Target, a DUF503 domain-containing protein from Armatimonadota: MLIGALTVSYRLEGVETLKAKRQVVRGLLDSARNKFRIAAAEVEDLNLIGNVTLGFAAVSNDRRHLASLLQHLKEHLDSRMSYRITELREEVFEV

Starting antibody Fv (heavy chain H: and light chain L:, each numbered sequentially; unprefixed residues belong to the target): VH: EVQLVESGGGLVQPGGSLRLSCAASGFSITTSAQVWVRQAPGKGLEWVAFITPVSGKTYYADTMKGRFTISRDNSKNTLYLQMNSLRAEDTAVYYCTRLTYTPYPEGVWGQGTLVTVSS VL: DIQMTQSPSSLSASVGDRVTITCSASSSIYDVYWYQQKPGKSPKPWIYRTNNLESGVPSRFSGSGSGTDFTLTISSLQPEDFATYYCQHDYGGKLTFGQGTKVEIK

Computed backbone of the complex, before any changes:
């Protein structure tokens, strides 16, 4: 069984409260979940207003399918750019 | 072993063009923002341009707009700065850097390459 | 566009002195990043997200601030702290550096 993991960090602008940040985060997570069958959460920077770090995970028995899924997820996340992606980390493990 | 190495600096006449290169090793330039920063002799740091991960969206300082182009070649793990219509005030050491807003991965700066614009 | 103004432009202090450098933004910002640069060398990341020391930075350094006013403090100045310090901010995809503060040892 293969697990694909993706961590994506964003720099925000025009967001002044943690409440407003949580709305942004919910929107990004919901958008990804609606398009992909994927686990998603905010995983770091929860108390910082200007930064968001999201984690995603998927399972597959096919490495090519998993690579394609992660690539489409990255493109989807990047296409919703009211907010700038600053960095990302990607890993694939066998379990 | 993470490293950025700039090259391509030199003497050029006003109105001329120059392309700077920045070779990255120990990491992929597609996983973080890559940035050009310059420093005129005896002066402070000035941001020039950056390129984002994934799709490579580009951003420029207002003073460079239309004259400078940031790009990358992912297969060579190399960042570029194309500089056109050079002026004397573009004389500076040009640094490439990986600026990050998280502690992982760490920020990295190259040693810089000198560009001199003089007749 | 946000302007970043450092104060003072330069200062001279004795070993052991407490030194404070300020960085003021023209409008409210989330955070600042600090860099140390010694003559003839590339800048080094020093403090990230206003108040977090980069790896290897001595504990005599600290950062603080919010809104428009941010500080870098050296609690007991040492000879190796001779350098120029820059604050930096990223807003709307525009990176802005302060003009720098040169710290000289008396």
């Amino acid at each position: 069984m293969l697990i694909g993991a993706l961590t994506v960090s964003y720099r925000l602008e025009g967001v002044e409260t943690l409440k407003a940040k949580r709305q942004v985060v919910r929107g990004l997570l919901d958008s990804a979940r609606n398009k992909f069958r994927i686990a998603a959460a905010e995983v770091e920077d929860l108390n910082l207003i200007g930064n968001v770090t999201l984690g995603f995970a998927a399972v597959s028995n096919d490495r090519r399918h998993l690579a394609s899924l992660l690539q489409h997820l990255k493109e989807h996340l990047d296409s919703r750019m009211s907010y700038r992606i600053t960095e990302l980390r990607e890993e694939v493990f066998e379990v | 072993e993470v490293q950025l190495v700039e090259s391509g600096g030199g003497l050029v006449q006003p109105g001329g063009s120059l392309r700077l290169s920045c070779a990255a090793s120990g990491f992929s330039i597609t996983t973080s923002a890559q940035v050009w920063v310059r420093q005129a002799p005896g002066k402070g740091l000035e941001w020039v341009a950056f390129i984002t991960p994934v799709s490579g969206k580009t951003y420029y300082a207002d003073t460079m707009k239309g004259r400078f182009t940031i790009s990358r070649d992912n297969s060579k793990n190399t960042l570029y700065l194309q500089m056109n219509s050079l002026r004397a005030e573009d004389t500076a050491v040009y640094y490439c850097t990986r600026l990050t807003y998280t502690p992982y991965p760490e920020g990295v700066w190259g040693q810089g390459t000198l560009v001199t614009v003089s007749s | 566009d946000i302007q970043m103004t450092q104060s003072p432009s330069s200062l001279s202090a004795s070993v052991g002195d407490r030194v404070t450098i300020t960085c003021s933004a023209s409008s409210s910002i989330y955070d600042v990043y600090w860099y140390q640069q010694k003559p003839g060398k590339s800048p080094k990341p020093w403090i990230y997200r206003t108040n977090n020391l980069e790896s290897g930075v001595p504990s005599r350094f600290s950062g603080s601030g919010s809104g428009t006013d941010f500080t870098l403090t050296i609690s007991s100045l040492q000879p190796e702290d001779f350098a120029t310090y820059y604050c930096q901010h990223d807003y709307g995809g525009k990176l802005t550096f302060g003009q720098g503060t040169k710290v000289e040892i008396k």

All structures and binding effects here are computed rather than measured, and may be mistaken.

## Candidate 1: H:P53N and H:Y104N

H:P53, in CDR-H2, rests against the target's strand residues I85, T86 and L88, while H:Y104, in CDR-H3, only grazes E87 and R89. Going by the prediction, I'd call this pair a heavy loser for binding. The model cannot place the candidate reliably. Losing proline's rigidity and nonpolar surface may matter, though either substitution could be responsible. The starting design remains the incumbent.

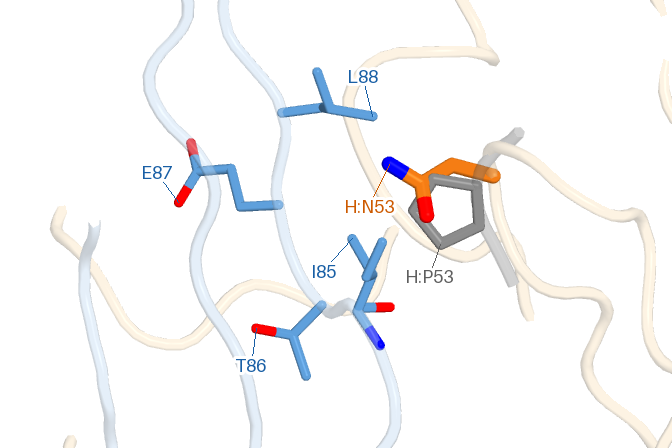
H:P53N near I85, T86, E87 and L88, with the old side chain gray, the new one orange and target residues blue. The close-ups each come from a single predicted structure, whose polar contacts are dashed; the text goes by what most predictions agree on, which may be fewer bonds.

## Candidate 2: H:T102Y

H:T102, in CDR-H3, lies against E87 and hydrogen-bonds to it. Bottom line on H:T102Y: much poorer predicted binding. No trustworthy pose emerges, and the substitution is dropped. Tyrosine is probably too long and bulky for a spot where a compact polar group meets E87.

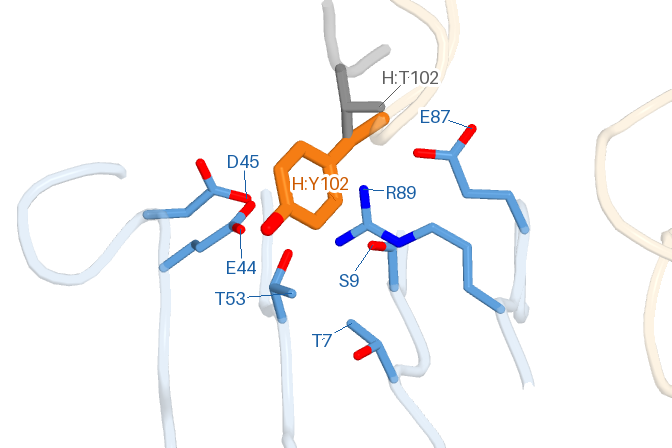
H:T102Y overlaid on the incumbent's pose, with E44, D45, E87 and R89 among the target residues.

## Candidate 3: H:S32F and L:D90H

H:S32, in CDR-H1, brushes T86 and E87. L:D90, in CDR-L3, forms a salt bridge with R84 and hydrogen-bonds to R11 through its backbone. Together, the substitutions are predicted to weaken binding sharply and are discarded. The pose is too uncertain to read. Histidine removes a negative charge beside arginines, and phenylalanine may crowd the strand, but the effects cannot be separated.

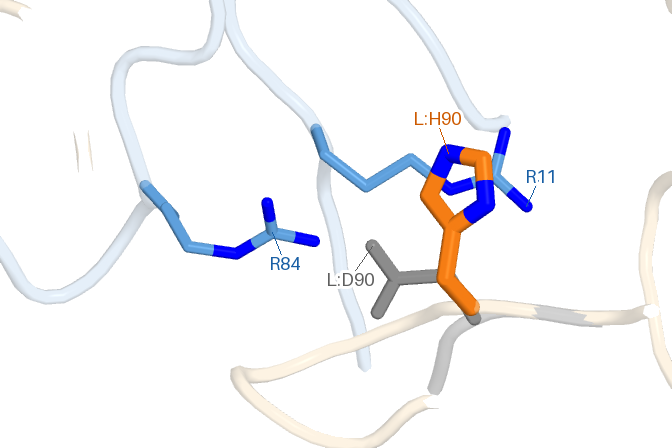
L:D90H overlaid on the incumbent's pose, beside R11 and R84.

## Candidate 4: H:A33D and H:P105S

H:A33, in CDR-H1, makes a backbone-to-backbone hydrogen bond with T86, and H:P105, in CDR-H3, has only a glancing contact with E87. The model suggests that the pair leaves affinity higher than before, making this the new incumbent.

H:D33 keeps the backbone bond, packs against T86 and adds a salt bridge to R84. H:S105 hydrogen-bonds to E87, and neighboring H:Y104 now packs and hydrogen-bonds with E44. Each new side chain complements a target charge, so both may contribute.

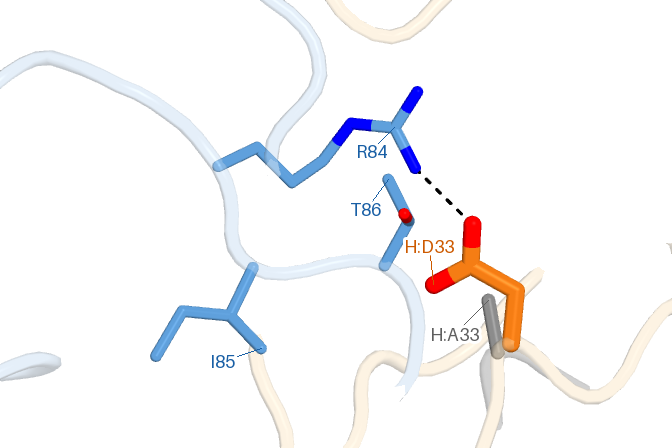
H:A33D beside R84, I85 and T86.

## Candidate 5: L:D31N and L:G92K

L:D31, in CDR-L1, forms a salt bridge with R11, and the backbone of L:G92, in CDR-L3, hydrogen-bonds to E13. I'd call this pair a predicted loser for binding, so the incumbent stays.

L:N31 gives up the bridge and merely skims N51. L:K92 keeps the backbone bond and lies against E13 without forming a salt bridge. L:D90 picks up a bridge to R11, but H:T52 and H:Y59 slip off R84. Neutralizing L:D31 is a plausible cost, though it is not tested alone.

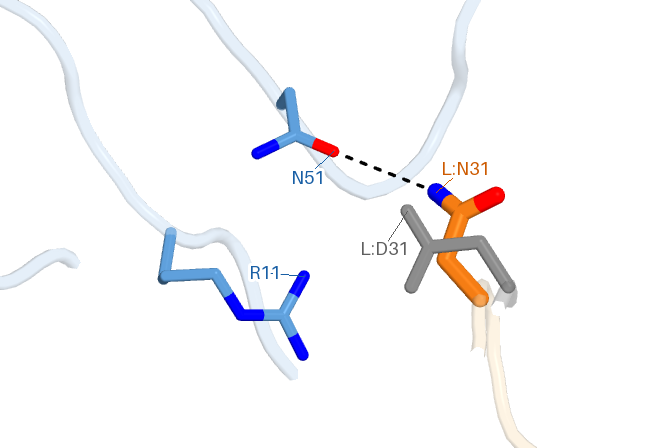
L:D31N with R11 and N51.

## Candidate 6: H:T102N

In the incumbent, H:T102 hydrogen-bonds to E87. Bottom line on H:T102N: predicted binding is about the same, and threonine stays. Asparagine preserves the bond, while some extra packing elsewhere, including H:Y101 on R11, brings no clear benefit. Set beside the tyrosine result, this suggests that the position suits a small polar side chain.

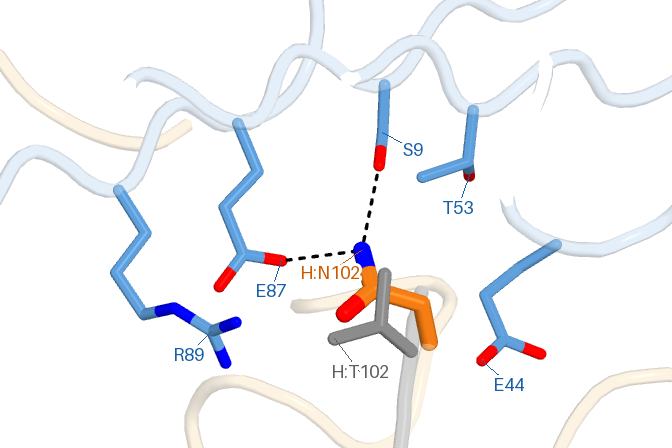
H:T102N among S9, E44, T53, E87 and R89.

## Candidate 7: L:D90E

L:D90 forms a salt bridge with R84, packs against R11 and hydrogen-bonds to it through the backbone. L:D90E strengthens predicted binding and joins the incumbent.

Glutamate carries the same charge on a longer side chain and forms salt bridges with both R11 and R84. That reach likely outweighs its closeness to the negatively charged E13. Elsewhere, H:Y104 gains a hydrogen bond to D45, and packing shifts around the heavy-chain loops.

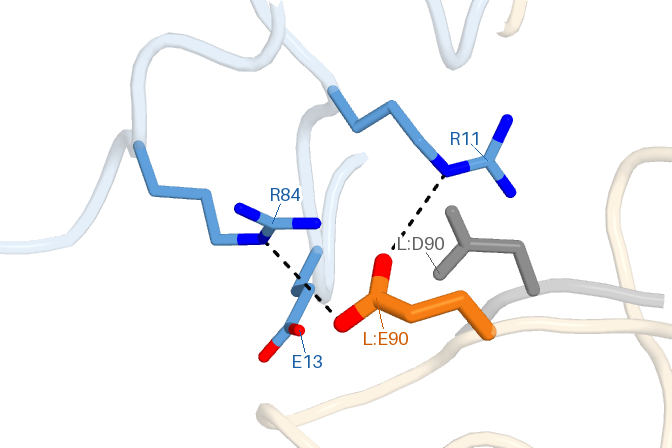
L:D90E with R11, E13 and R84.

## Candidate 8: H:V54Q and H:T102N

H:V54, in CDR-H2, sits against the helix residues K74 and D78, while H:T102 packs and hydrogen-bonds with E87. The model suggests that these substitutions leave affinity far lower, and neither is kept.

There is no dependable pose to inspect. H:T102N alone is neutral in a slightly earlier background, so suspicion falls on H:V54Q. A longer, polar side chain may fit poorly where valine nestles against the helix.

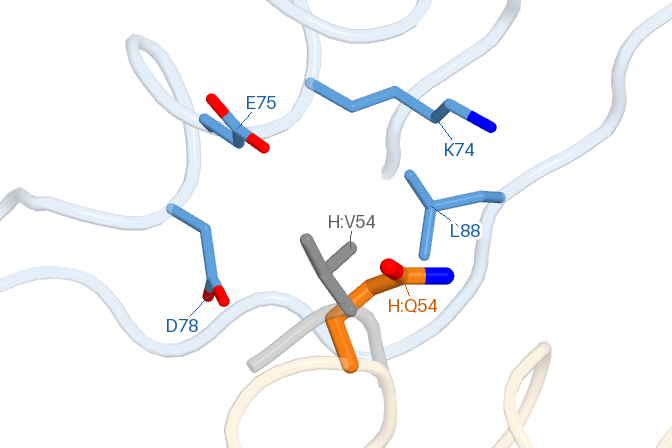
H:V54Q near K74, E75, D78 and L88.

## Candidate 9: L:G93A

L:G93, in CDR-L3, makes only marginal contact with E13. On the modelled result, I'd call L:G93A a loser for binding, and glycine is retained.

Alanine's contact is just as faint, so the local picture explains little. Farther away, L:Y30 trades packing on L12 for a bond to the G14 backbone, and H:Y104 loses its bond to D45. The loop may need a backbone shape that glycine adopts more easily.

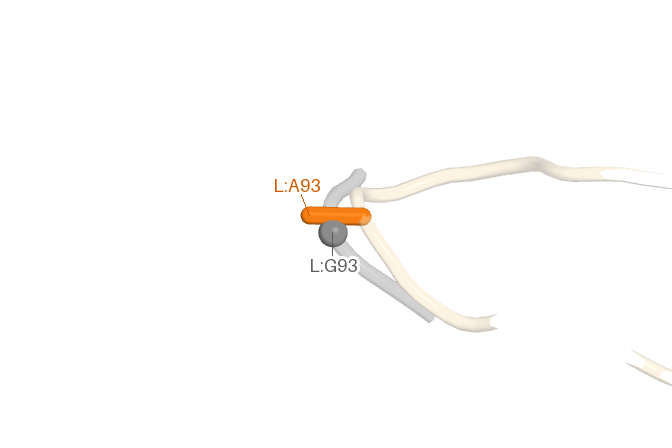
L:G93A, with no target residue near enough to be drawn.

## Candidate 10: H:S32R and H:Y104V

H:S32 lightly touches T86 and E87, whereas H:Y104 now lies against E44 and T53 and hydrogen-bonds to D45. Bottom line on the pair: poorer predicted binding, with no change of incumbent.

H:R32 forms a salt bridge with E87, but H:T102 loses its hold on that residue. H:V104, lacking tyrosine's reach and hydroxyl, only grazes R89. The new bridge may simply displace an existing partner of E87 while the tyrosine's contacts go unreplaced.

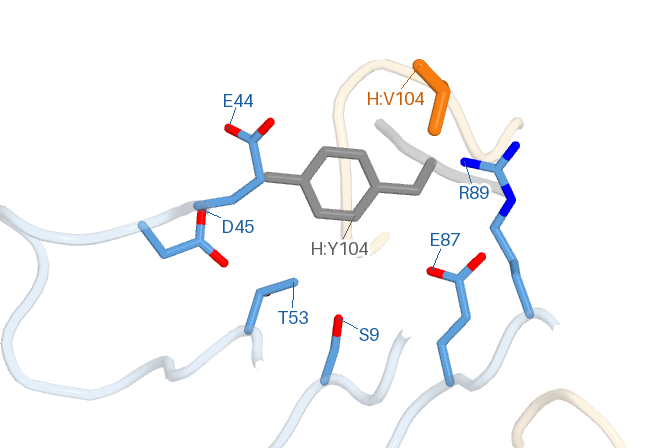
H:Y104V with E44, D45, T53 and R89 among the surrounding target residues.

## Candidate 11: H:D33Y and H:Y104N

H:D33 forms a salt bridge with R84 and a backbone bond with T86. H:Y104 contacts E44, D45 and T53. This combination greatly weakens predicted binding and is set aside.

The model finds no convincing arrangement of the complex. Tyrosine cannot supply the charge that pairs with R84, and asparagine is probably too short to stand in for H:Y104. Either loss could account for the result.

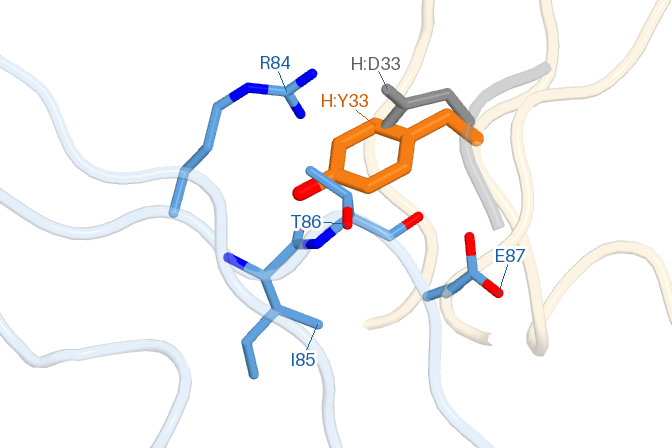
H:D33Y overlaid on the incumbent's pose, near R84, I85, T86 and E87.

## Candidate 12: H:P53Q and H:T100K

H:P53 rests on I85 and T86, and H:T100, in CDR-H3, rests on E87. The model suggests that the pair leaves affinity much lower, so the incumbent stands.

H:Q53 hydrogen-bonds to the backbone of I85 and T86, but H:K100 finds no stable partner despite the nearby acid. H:V54 leaves K74 for I85 and L88, and H:S55 loses a hydrogen bond to D78. CDR-H2 appears to slide from helix toward strand, perhaps because proline helps hold its shape, although the lysine may share the blame.

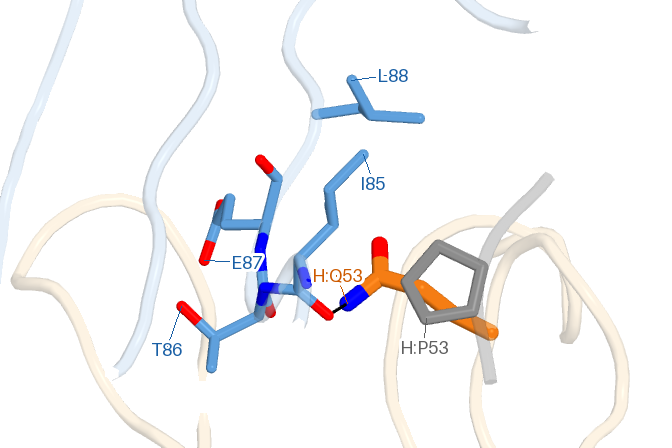
H:P53Q beside I85, T86, E87 and L88.

## Candidate 13: H:S55T and L:Y91R

H:S55, in CDR-H2, hydrogen-bonds to D78 through both backbone and side chain. L:Y91, in CDR-L3, lies against E13. I'd call this pair a major loser for predicted binding, and it goes no further.

H:T55 keeps the side-chain bond but loses the backbone one. L:R91 hardly meets E13 despite their opposite charges, and H:Y104 shifts from D45 and T53 toward E44. Threonine's extra methyl may disturb the fit at the helix, and arginine may be a poor replacement for a flat ring.

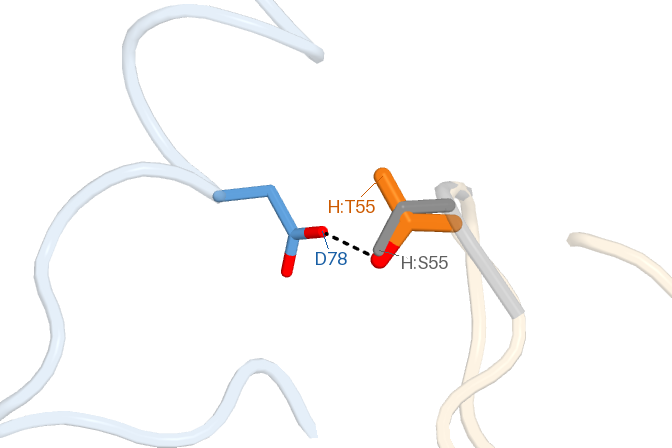
H:S55T beside D78.

## Candidate 14: H:S32G and L:Y30R

H:S32 sits at the fringe of T86 and E87. L:Y30, in CDR-L1, packs against L12 and G50 and hydrogen-bonds to the V15 backbone. Bottom line on these substitutions: improved predicted binding, and both enter the incumbent.

L:R30 hydrogen-bonds to the backbone of both L12 and V15 while staying against G50, and L:Y33 gains a bond to R11. Arginine's hydrogen-bond donors suit exposed backbone carbonyls, which may explain the gain. H:G32 still makes little contact but could ease the loop's fit, so the credit remains unassigned.

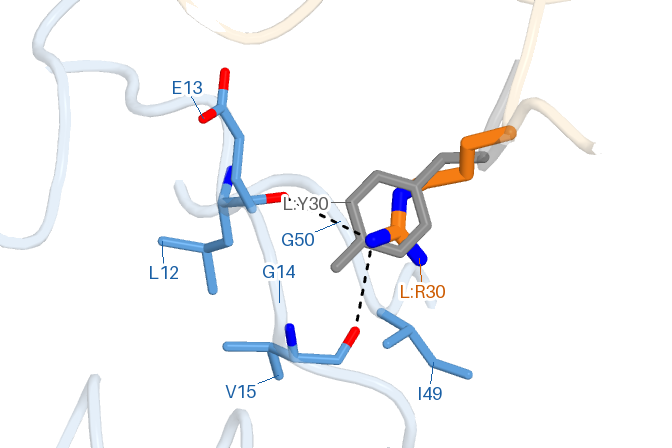
L:Y30R with L12, V15 and G50 among the nearby target residues.

## Candidate 15: L:R30T and L:Y91W

L:R30 bonds to the backbone of L12 and V15 and touches G50, while L:Y91 lies against E13. The pair is expected to weaken binding severely and is not adopted.

No credible pose is available. Threonine is probably too short to reach the backbone groups that arginine engages, and tryptophan may be too large beside E13.

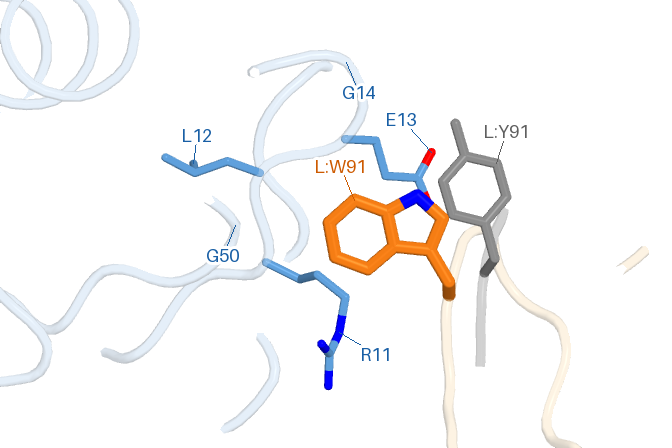
L:Y91W near R11, L12, E13, G14 and G50.

## Candidate 16: H:T31D and H:V54R

H:T31, in CDR-H1, packs against L88 and shares a backbone hydrogen bond with it. H:V54 rests on K74, E75 and D78. The model suggests that the pair leaves affinity far below the incumbent's, so both are rejected.

The placement is again unreliable. Aspartate would put a charge against a leucine, and arginine may be too large for valine's spot despite the acids nearby, in keeping with the glutamine result.

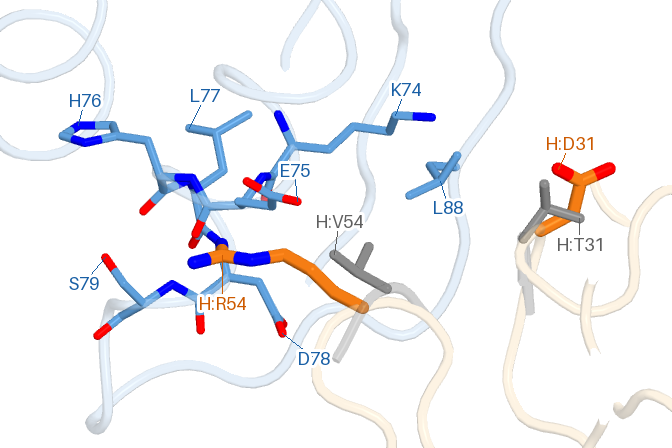
H:V54R and H:T31D overlaid on the incumbent's pose, with K74, E75, D78 and L88 among the target residues.

## What the target wants

The best design overall is candidate 14, carrying H:S32G, H:A33D, H:P105S, L:Y30R and L:D90E. Its interface is modelled with confidence, and its predicted binding is far better than that of the start.

Final sequence: VH: EVQLVESGGGLVQPGGSLRLSCAASGFSITTGDQVWVRQAPGKGLEWVAFITPVSGKTYYADTMKGRFTISRDNSKNTLYLQMNSLRAEDTAVYYCTRLTYTPYSEGVWGQGTLVTVSS VL: DIQMTQSPSSLSASVGDRVTITCSASSSIRDVYWYQQKPGKSPKPWIYRTNNLESGVPSRFSGSGSGTDFTLTISSLQPEDFATYYCQHEYGGKLTFGQGTKVEIK

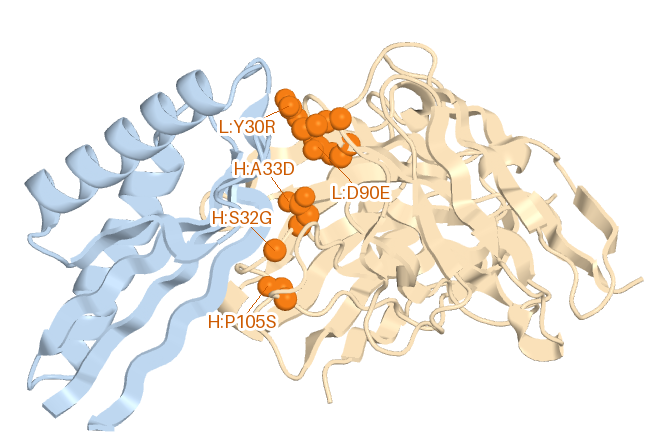
The final complex, with the target pale blue, the binder pale orange and side chains that differ from the start as orange spheres.

The predictions favor acidic side chains facing R11 and R84: aspartate at H:33 and L:31, and glutamate at L:90, where it reaches both arginines. L:D90E is the only gain isolated to one substitution. Along the R84–R89 strand, they favor backbone pairing from H:31 and H:33, with small polar groups at H:102 and H:105 for E87.

At the helix, the preferred CDR-H2 is compact, with proline at H:53, valine at H:54 and serine at H:55 to bond with D78. Longer side chains serve elsewhere: tyrosine at H:104 for E44, D45 and T53, tyrosine at L:91 against E13, and arginine at L:30 for the backbone of L12 and V15. L:R49 pairs with D45, though it is never varied. Glycine is favored at L:93 and is present at H:32 in the best design.

The predictions argue against a bulky ring at H:102 and, on evidence from paired substitutions, against enlarging H:32 or H:54, shrinking H:Y104 or removing the acids that face the arginines. A positive charge near a target acid is not enough on its own: the candidates placing one near E13, E87 or D78 all have poorer predicted binding, apart from the one in which L:R30 engages the backbone.